Mutating a minibinder against a VapC-type toxin

The starting design is a 72-residue minibinder that lays its first helix along a mostly helical patch of a VapC-type toxin from the TACK group, with its third helix touching alongside. All structures and effects here are computed, and none has experimental confirmation.

Target: MKYVLDSSAIINLISILGNKSIDLFKESLTSNLAYYKIGNFLWKMGREDLIKDFLNVLKFIHVESVNLNEEVLAIAIKEKLTYYDATYLFLSRKYNVTLVSDDKDLINKGAKKSSEVTL

Starting design: NKKDDDDDDDDEEAEEKRIKRAQKAQVMIIVKLFPPMYKKFEPEMKEVYDLAENGEYDKAFALYDKLRDKLQ

The two are predicted to dock like this:
């Protein structure tokens, strides 16, 4: 286990890494929240035709159901993050692994940009 | 003498199918979601798209990786 990925990192790493992204995803963890955020992203973009393609890629990423969690809420309050962003920071701290995100709020809390990931 | 165990064949074949579906999915996501990347390599990115539509995903993926390296 080397990385926690939020939805922005998952989407952008597909483009940045190409065929290498599957190998990185196999060593990565995300929250079940990422499914909802990717679903909402596809809905907003009018790209419902890509949902099965995302499902086939997401199978390689380890997923943890975080849901409503006292520790996540405590992180969100302390760090002044949304509950959604705090979910990924929680996982990064729980497993002591690098968080990858292109969200500026998470980058300000130490997340690595997707463009900075090396294999 | 290779193993003739049906369990071994099923496990490897299932994993190969998962990987092939993921490779196809990555190409389709790239060509459909990131079309602004076309502008610098428009003819070559159209070739990636055409290869993917024809089911030649290994070739499409290899060509995309080559083009991506030139962007850097």
């Amino acid at each position: 286990m080397k990385y926690v990925l939020d939805s922005s990192a998952i989407i952008n790493l597909i483009s940045i890494l190409g065929n290498k992204s599957i190998d990185l995803f196999k060593e990565s963890l995300t929250s079940n929240l990422a499914y909802y955020k990717i679903g909402n992203f596809l809905w907003k973009m009018g790209r419902e035709d890509l949902i099965k393609d995302f499902l086939n890629v997401l199978k390689f990423i380890h997923v943890e159901s975080v849901n409503l969690n006292e520790e996540v809420l405590a992180i969100a309050i302390k760090e002044k993050l949304t509950y959604y962003d705090a979910t990924y920071l929680f996982l990064s701290r729980k497993y002591n692994v690098t968080l990858v995100s292109d969200d500026k709020d998470l980058i300000n809390k130490g997340a690595k940009k997707s463009s900075e990931v090396t294999l | 003498n290779k193993k003739d165990d049906d369990d071994d064949d099923d496990d490897e074949e299932a994993e190969e199918k998962r990987i092939k579906r993921a490779q196809k999915a990555q190409v389709m996501i790239i060509v459909k979601l990131f079309p602004p990347m076309y502008k610098k390599f428009e003819p070559e990115m159209k070739e990636v798209y055409d290869l993917a539509e024809n089911g030649e995903y290994d070739k499409a993926f290899a060509l995309y990786d080559k083009l991506r390296d030139k962007l850097q």

Each variant is made from the baseline, the best design so far. Mutations always refer to the binder.

1. Arg18 rests on target Phe60, Ala25 on target Asp53 and Phe34 on target Ser15. True or false: Arg18Lys, Ala25Met and Phe34Tyr together weaken predicted binding? True. No reliable pose emerges, so the responsible mutation is unknown.

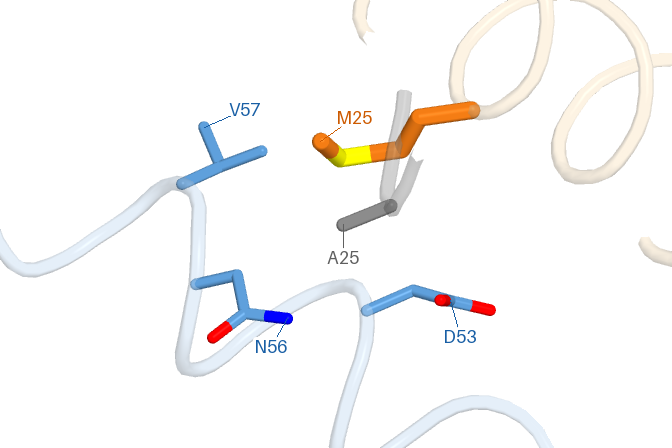
Ala25Met near target Asp53, Asn56 and Val57, with the old side chain gray, the new orange and the target blue. Dashes in these pictures mark polar contacts in a single prediction; only those that persist from model to model count as bonds in the text.

2. Ala22 sits against target Ile22 and Phe60, Ile30 against target Ile14 and Ser15, and Arg68 hydrogen-bonds to the backbone of target Ile16. Do Ala22Lys, Ile30Ser and Arg68Glu leave predicted affinity intact? No, it drops. The placement is uncertain, but charged or polar groups may suit those largely nonpolar contacts poorly.

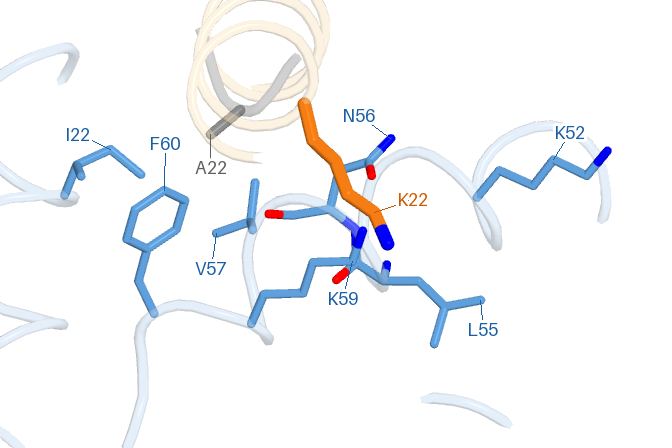
Ala22Lys, laid onto the earlier pose, near target Ile22, Val57 and Phe60.

3. Ile29 nestles against target Ile14, Asp53 and Phe54. Does Ile29Trp hurt or help modelled binding? It hurts. No dependable pose results; the indole is probably too bulky for this spot.

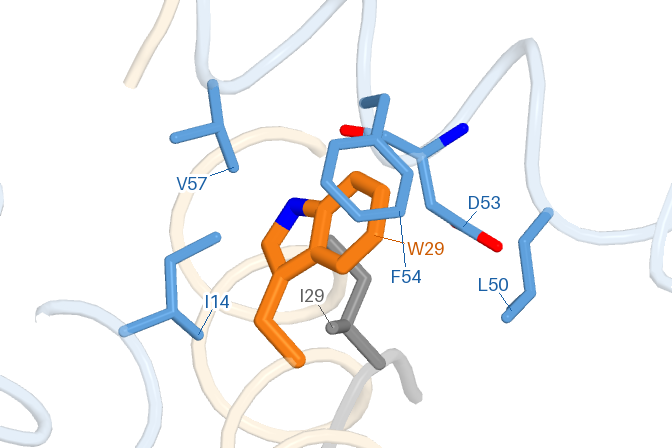
Ile29Trp, laid onto the earlier pose, among target Ile14, Asp53 and Phe54.

4. Arg21 lies on target Asn56 near the like-charged target Lys59, Leu33 meets target Phe41 and Phe54, and Phe34 covers target Ser15. Is predicted binding worse after Arg21His, Leu33Gln and Phe34His? Yes. The complex is too uncertain to interpret, though two hydrophobic side chains turning polar could contribute.

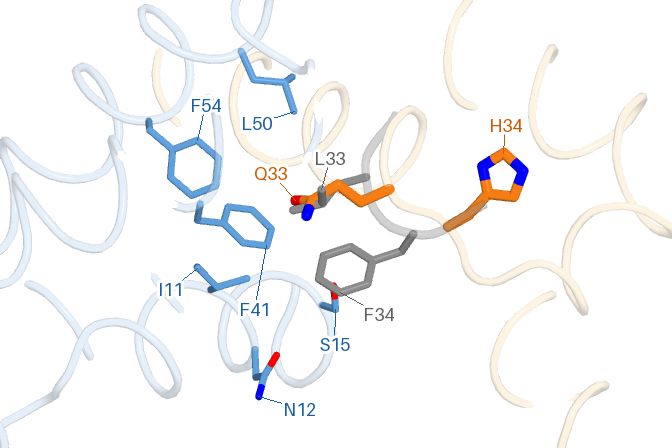
Leu33Gln and Phe34His near target Ile11, Ser15, Phe41 and Phe54.

5. Leu33His alone replaces the leucine against target Phe41 and Phe54. Would it be expected to bind better or worse than the baseline? About the same. Histidine only grazes target Phe41 and Leu50, suggesting that tight packing here is dispensable. Leucine stays.

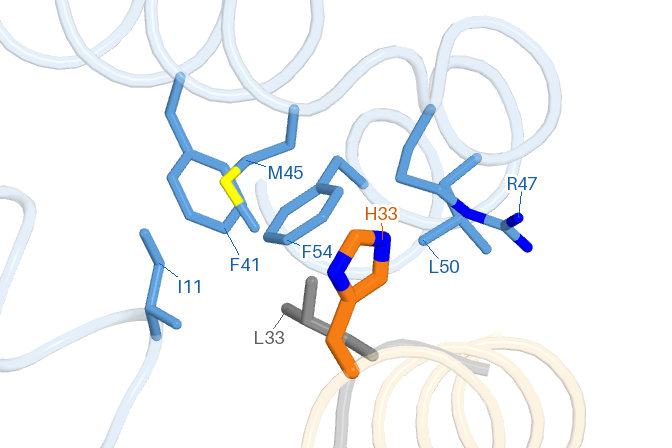
Leu33His near target Phe41, Leu50 and Phe54.

6. Met28 brushes target Leu50 and Asp53, Phe34 lies over target Ser15, and Phe61 covers target Gly18 and Asn19. True or false: Met28Ala, Phe34Arg and Phe61Asn make a weaker predicted binder? True. There is no trustworthy pose, but losing both aromatic rings is a plausible cause.

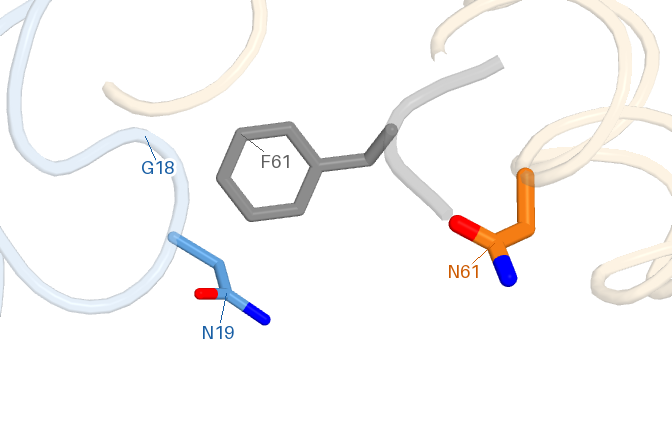
Phe61Asn, laid onto the earlier pose, beside target Gly18 and Asn19.

7. Arg18 contacts target Phe60, Ile29 contacts target Ile14, Asp53 and Phe54, and Tyr64 hydrogen-bonds to target Ser15. Does computed affinity survive Arg18Tyr, Ile29Leu and Tyr64Phe intact? No, it falls. Phenylalanine lacks tyrosine's hydrogen-bonding hydroxyl, but with the pose unsettled, the blame cannot be assigned.

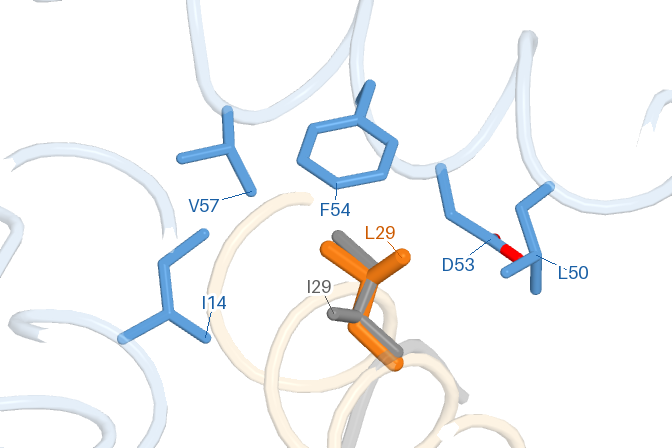
Ile29Leu among target Ile14, Asp53 and Phe54.

8. Gln26 presses against target Ile14 and Ile22 and hydrogen-bonds to target Ser21 and the backbone of target Gly18. Does Gln26Leu hurt or help predicted binding? It helps greatly. Leucine keeps both isoleucine contacts and reaches target Val57, although Arg18 leaves target Phe60. Filling this greasy pocket apparently outweighs the lost hydrogen bonds. This variant becomes the baseline.

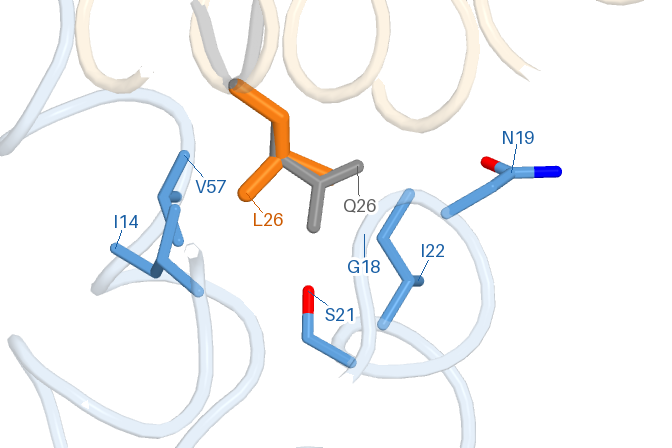
Gln26Leu among target Ile14, Ile22 and Val57.

9. In this baseline, Met28 rests on target Asp53, Phe34 on target Ile11 and Ser15, and Phe61 on target Gly18 and Asn19. Is modelled binding worse after Met28Asn, Phe34Ala and Phe61Ser? Yes, much worse. Asn28 hydrogen-bonds to target Asp53 and Ser61 to target Asn19, but Ala34 makes no lasting contact and Tyr64 loses a hydrogen bond to target Ser15. The new polar contacts seem poor compensation for the rings.

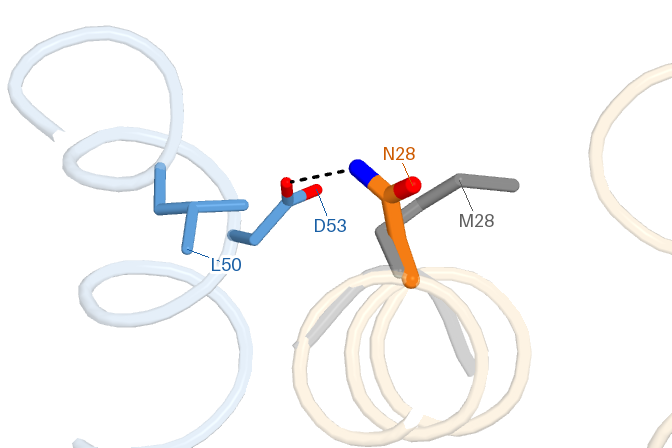
Met28Asn near target Leu50 and Asp53.

10. Leu26 fills the pocket of target Ile14, Ile22 and Val57, Met28 meets target Asp53, and Phe34 meets target Ile11 and Ser15. With Leu26Ala, Met28Gln and Phe34Tyr, is binding expected to be better or worse? Far worse. All three replacements only skim the target, and Glu15 loses its salt bridge to target Lys26. An underfilled pocket probably contributes.

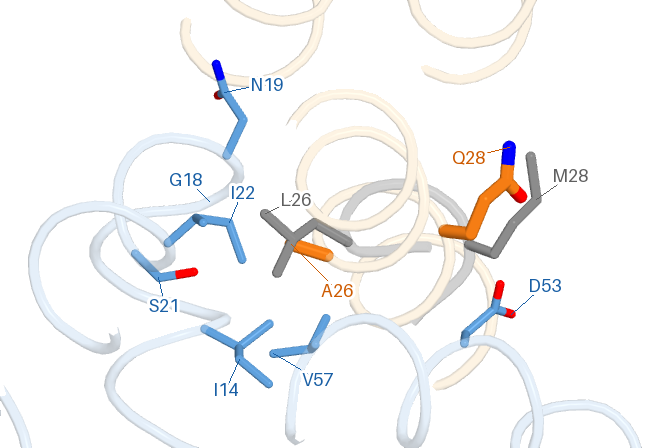
Leu26Ala and Met28Gln near target Ile14, Ile22, Asp53 and Val57.

11. Tyr64, on the third helix, hydrogen-bonds to the side chain and backbone of target Ser15. True or false: Tyr64Gly weakens predicted binding? True, and sharply. Glycine has no stable contact with the target. The lost hydrogen bonds likely matter, and glycine may also loosen the helix.

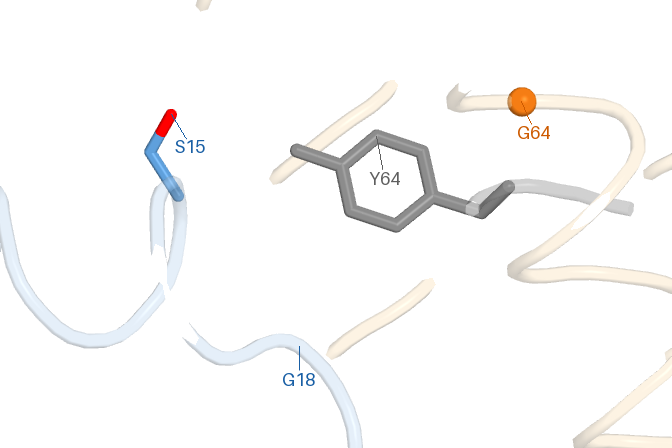
Tyr64Gly near target Ser15 and Gly18.

12. Phe34 lies across target Ile11 and Ser15. Does Phe34Asp leave modelled affinity intact? No, it declines. Aspartate finds no steady partner, and Tyr64 loses a hydrogen bond to target Ser15. A short, charged side chain presumably cannot cover the surface that the ring did.

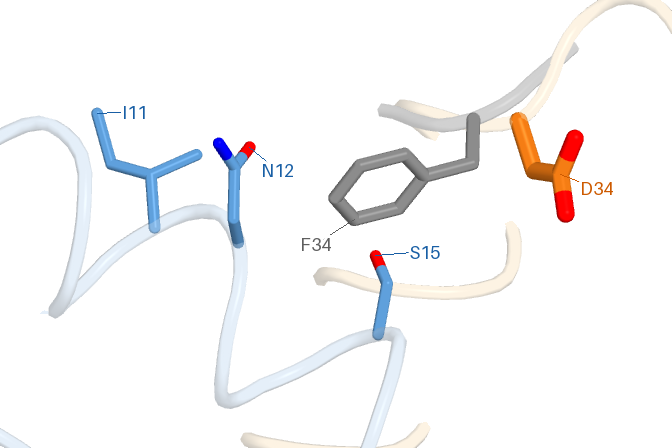
Phe34Asp near target Ile11, Asn12 and Ser15.

13. Arg21 grazes target Asn56, Phe34 contacts target Ile11 and Ser15, and Arg68 leans on target Ile16 and bonds to its backbone. Do Arg21Leu, Phe34Leu and Arg68Gln hurt or help computed binding? They hurt. Leu21 stays marginal, Leu34 keeps only target Ser15, and Gln68 bonds to the backbone of that serine instead. Lost packing against either target isoleucine could be responsible.

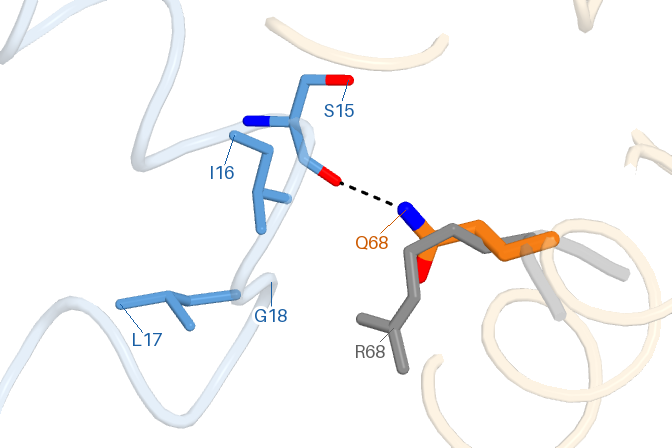
Arg68Gln near target Ser15 and Ile16.

14. Phe34Leu alone replaces the ring on target Ile11 and Ser15. Is this a worse predicted binder than the baseline? Yes. Leucine touches the serine but misses the isoleucine, so hydrophobicity without the ring's reach appears insufficient. This mutation could account for the previous result by itself.

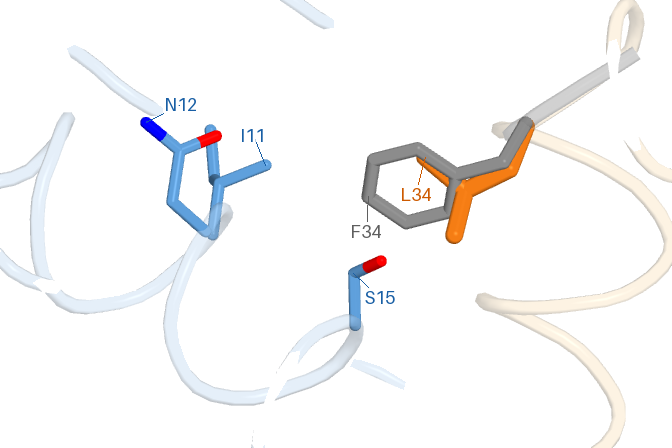
Phe34Leu near target Ile11, Asn12 and Ser15.

15. Lys32 forms a salt bridge with target Asp49, lies against target Leu50 and Arg47, and hydrogen-bonds through backbone to that like-charged arginine. Would Lys32Gln be expected to bind better or worse? Worse. Glutamine adds a hydrogen bond to target Arg47 and keeps target Leu50, but gives up the salt bridge. Pairing with the acid seems worth more than avoiding the nearby positive charge.

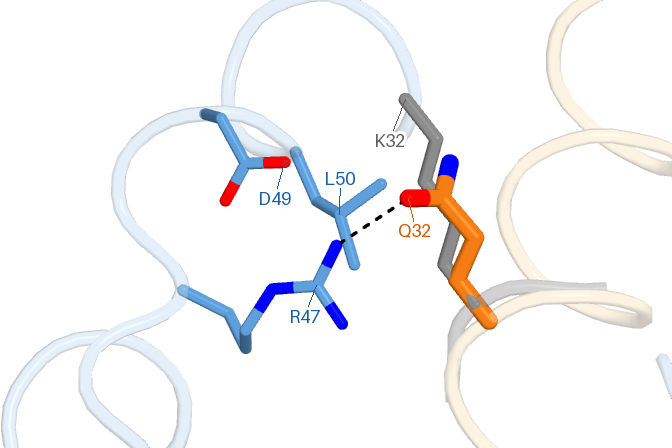
Lys32Gln near target Arg47, Asp49 and Leu50.

16. Arg21 brushes target Asn56, Ile30 meets target Ile14, and Phe61 covers target Gly18 and Asn19. True or false: Arg21Phe, Ile30Thr and Phe61Gly weaken modelled binding? True, by a wide margin. No credible pose remains to inspect, though lost nonpolar surface at positions 30 and 61 may be involved.

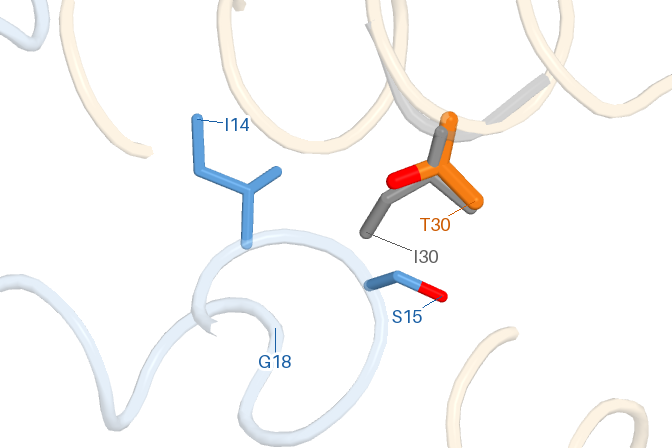
Ile30Thr near target Ile14, Ser15 and Gly18.

17. Ala22 touches target Ile22 and Phe60, Met28 touches target Asp53, and Pro35 has no regular target contact. Do Ala22Val, Met28Arg and Pro35Gly leave predicted affinity unchanged? No, it rises greatly. Val22 adds target Val57, Arg28 forms a salt bridge with target Asp53, and Gly35 stays clear of the target. Arg18 regains target Phe60, while Leu33 loses target Leu50 and Phe54. Fuller packing and charge pairing are plausible reasons, but no mutation is isolated. All three enter the baseline.

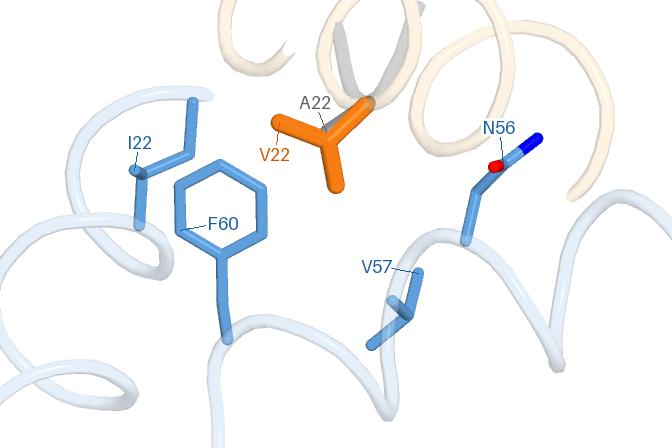
Ala22Val among target Ile22, Val57 and Phe60.

18. Phe34 still spans target Ile11 and Ser15. Does Phe34Met hurt or help predicted binding? It hurts badly. Methionine keeps only the serine, and Val22 loses target Val57, although Leu33 regains target Phe54. The flexible chain seems a poor substitute for the ring, but the contacts do not fully explain so large a loss.

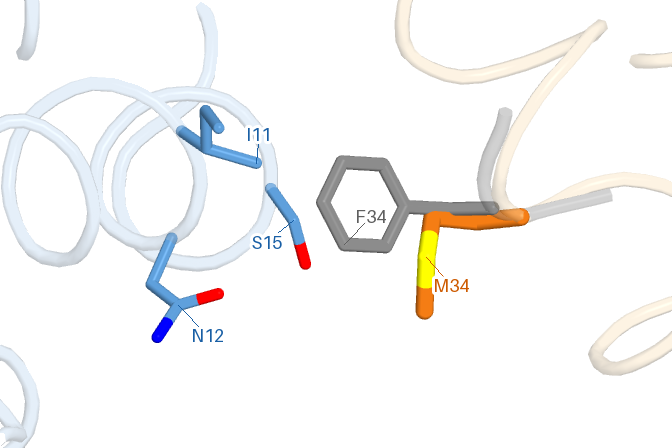
Phe34Met near target Ile11, Asn12 and Ser15.

The best design is variant 17, which carries Ala22Val, Gln26Leu, Met28Arg and Pro35Gly. It has a confidently modelled interface and is predicted to bind far better than the start.

Final design: NKKDDDDDDDDEEAEEKRIKRVQKALVRIIVKLFGPMYKKFEPEMKEVYDLAENGEYDKAFALYDKLRDKLQ

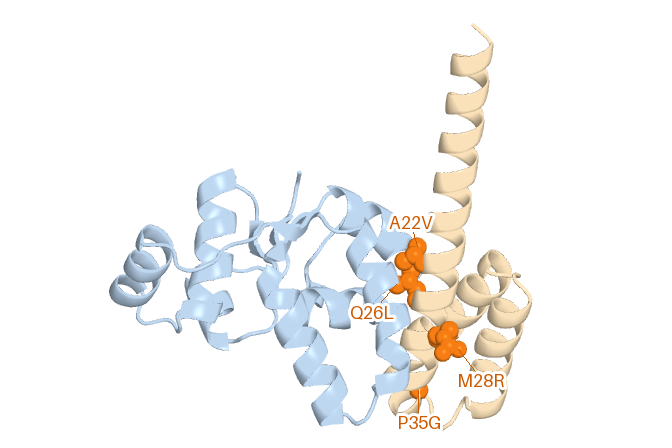
The final complex, with the target pale blue, the binder pale orange and the mutated side chains as orange spheres.

The predictions favor medium-sized aliphatic side chains against target Ile14, Ile22, Val57 and Phe60. Leucine at binder position 26 has the clearest support, accompanied by Val22, Ile29 and Ile30. They also favor Phe34 over target Ile11 and Ser15, and Tyr64 hydrogen-bonding to that serine. The target's acids appear to want positive partners, with Lys32 for target Asp49 and Arg28 for target Asp53. Support for Val22, Arg28, Ile30, Phe61 and Arg68 comes only from combined mutations, while position 33 tolerates histidine.

The modelled results argue against glutamine at binder positions 26 and 32, tryptophan at 29 and glycine at 64. They also discourage replacing Phe34, where even hydrophobic leucine and methionine fall short.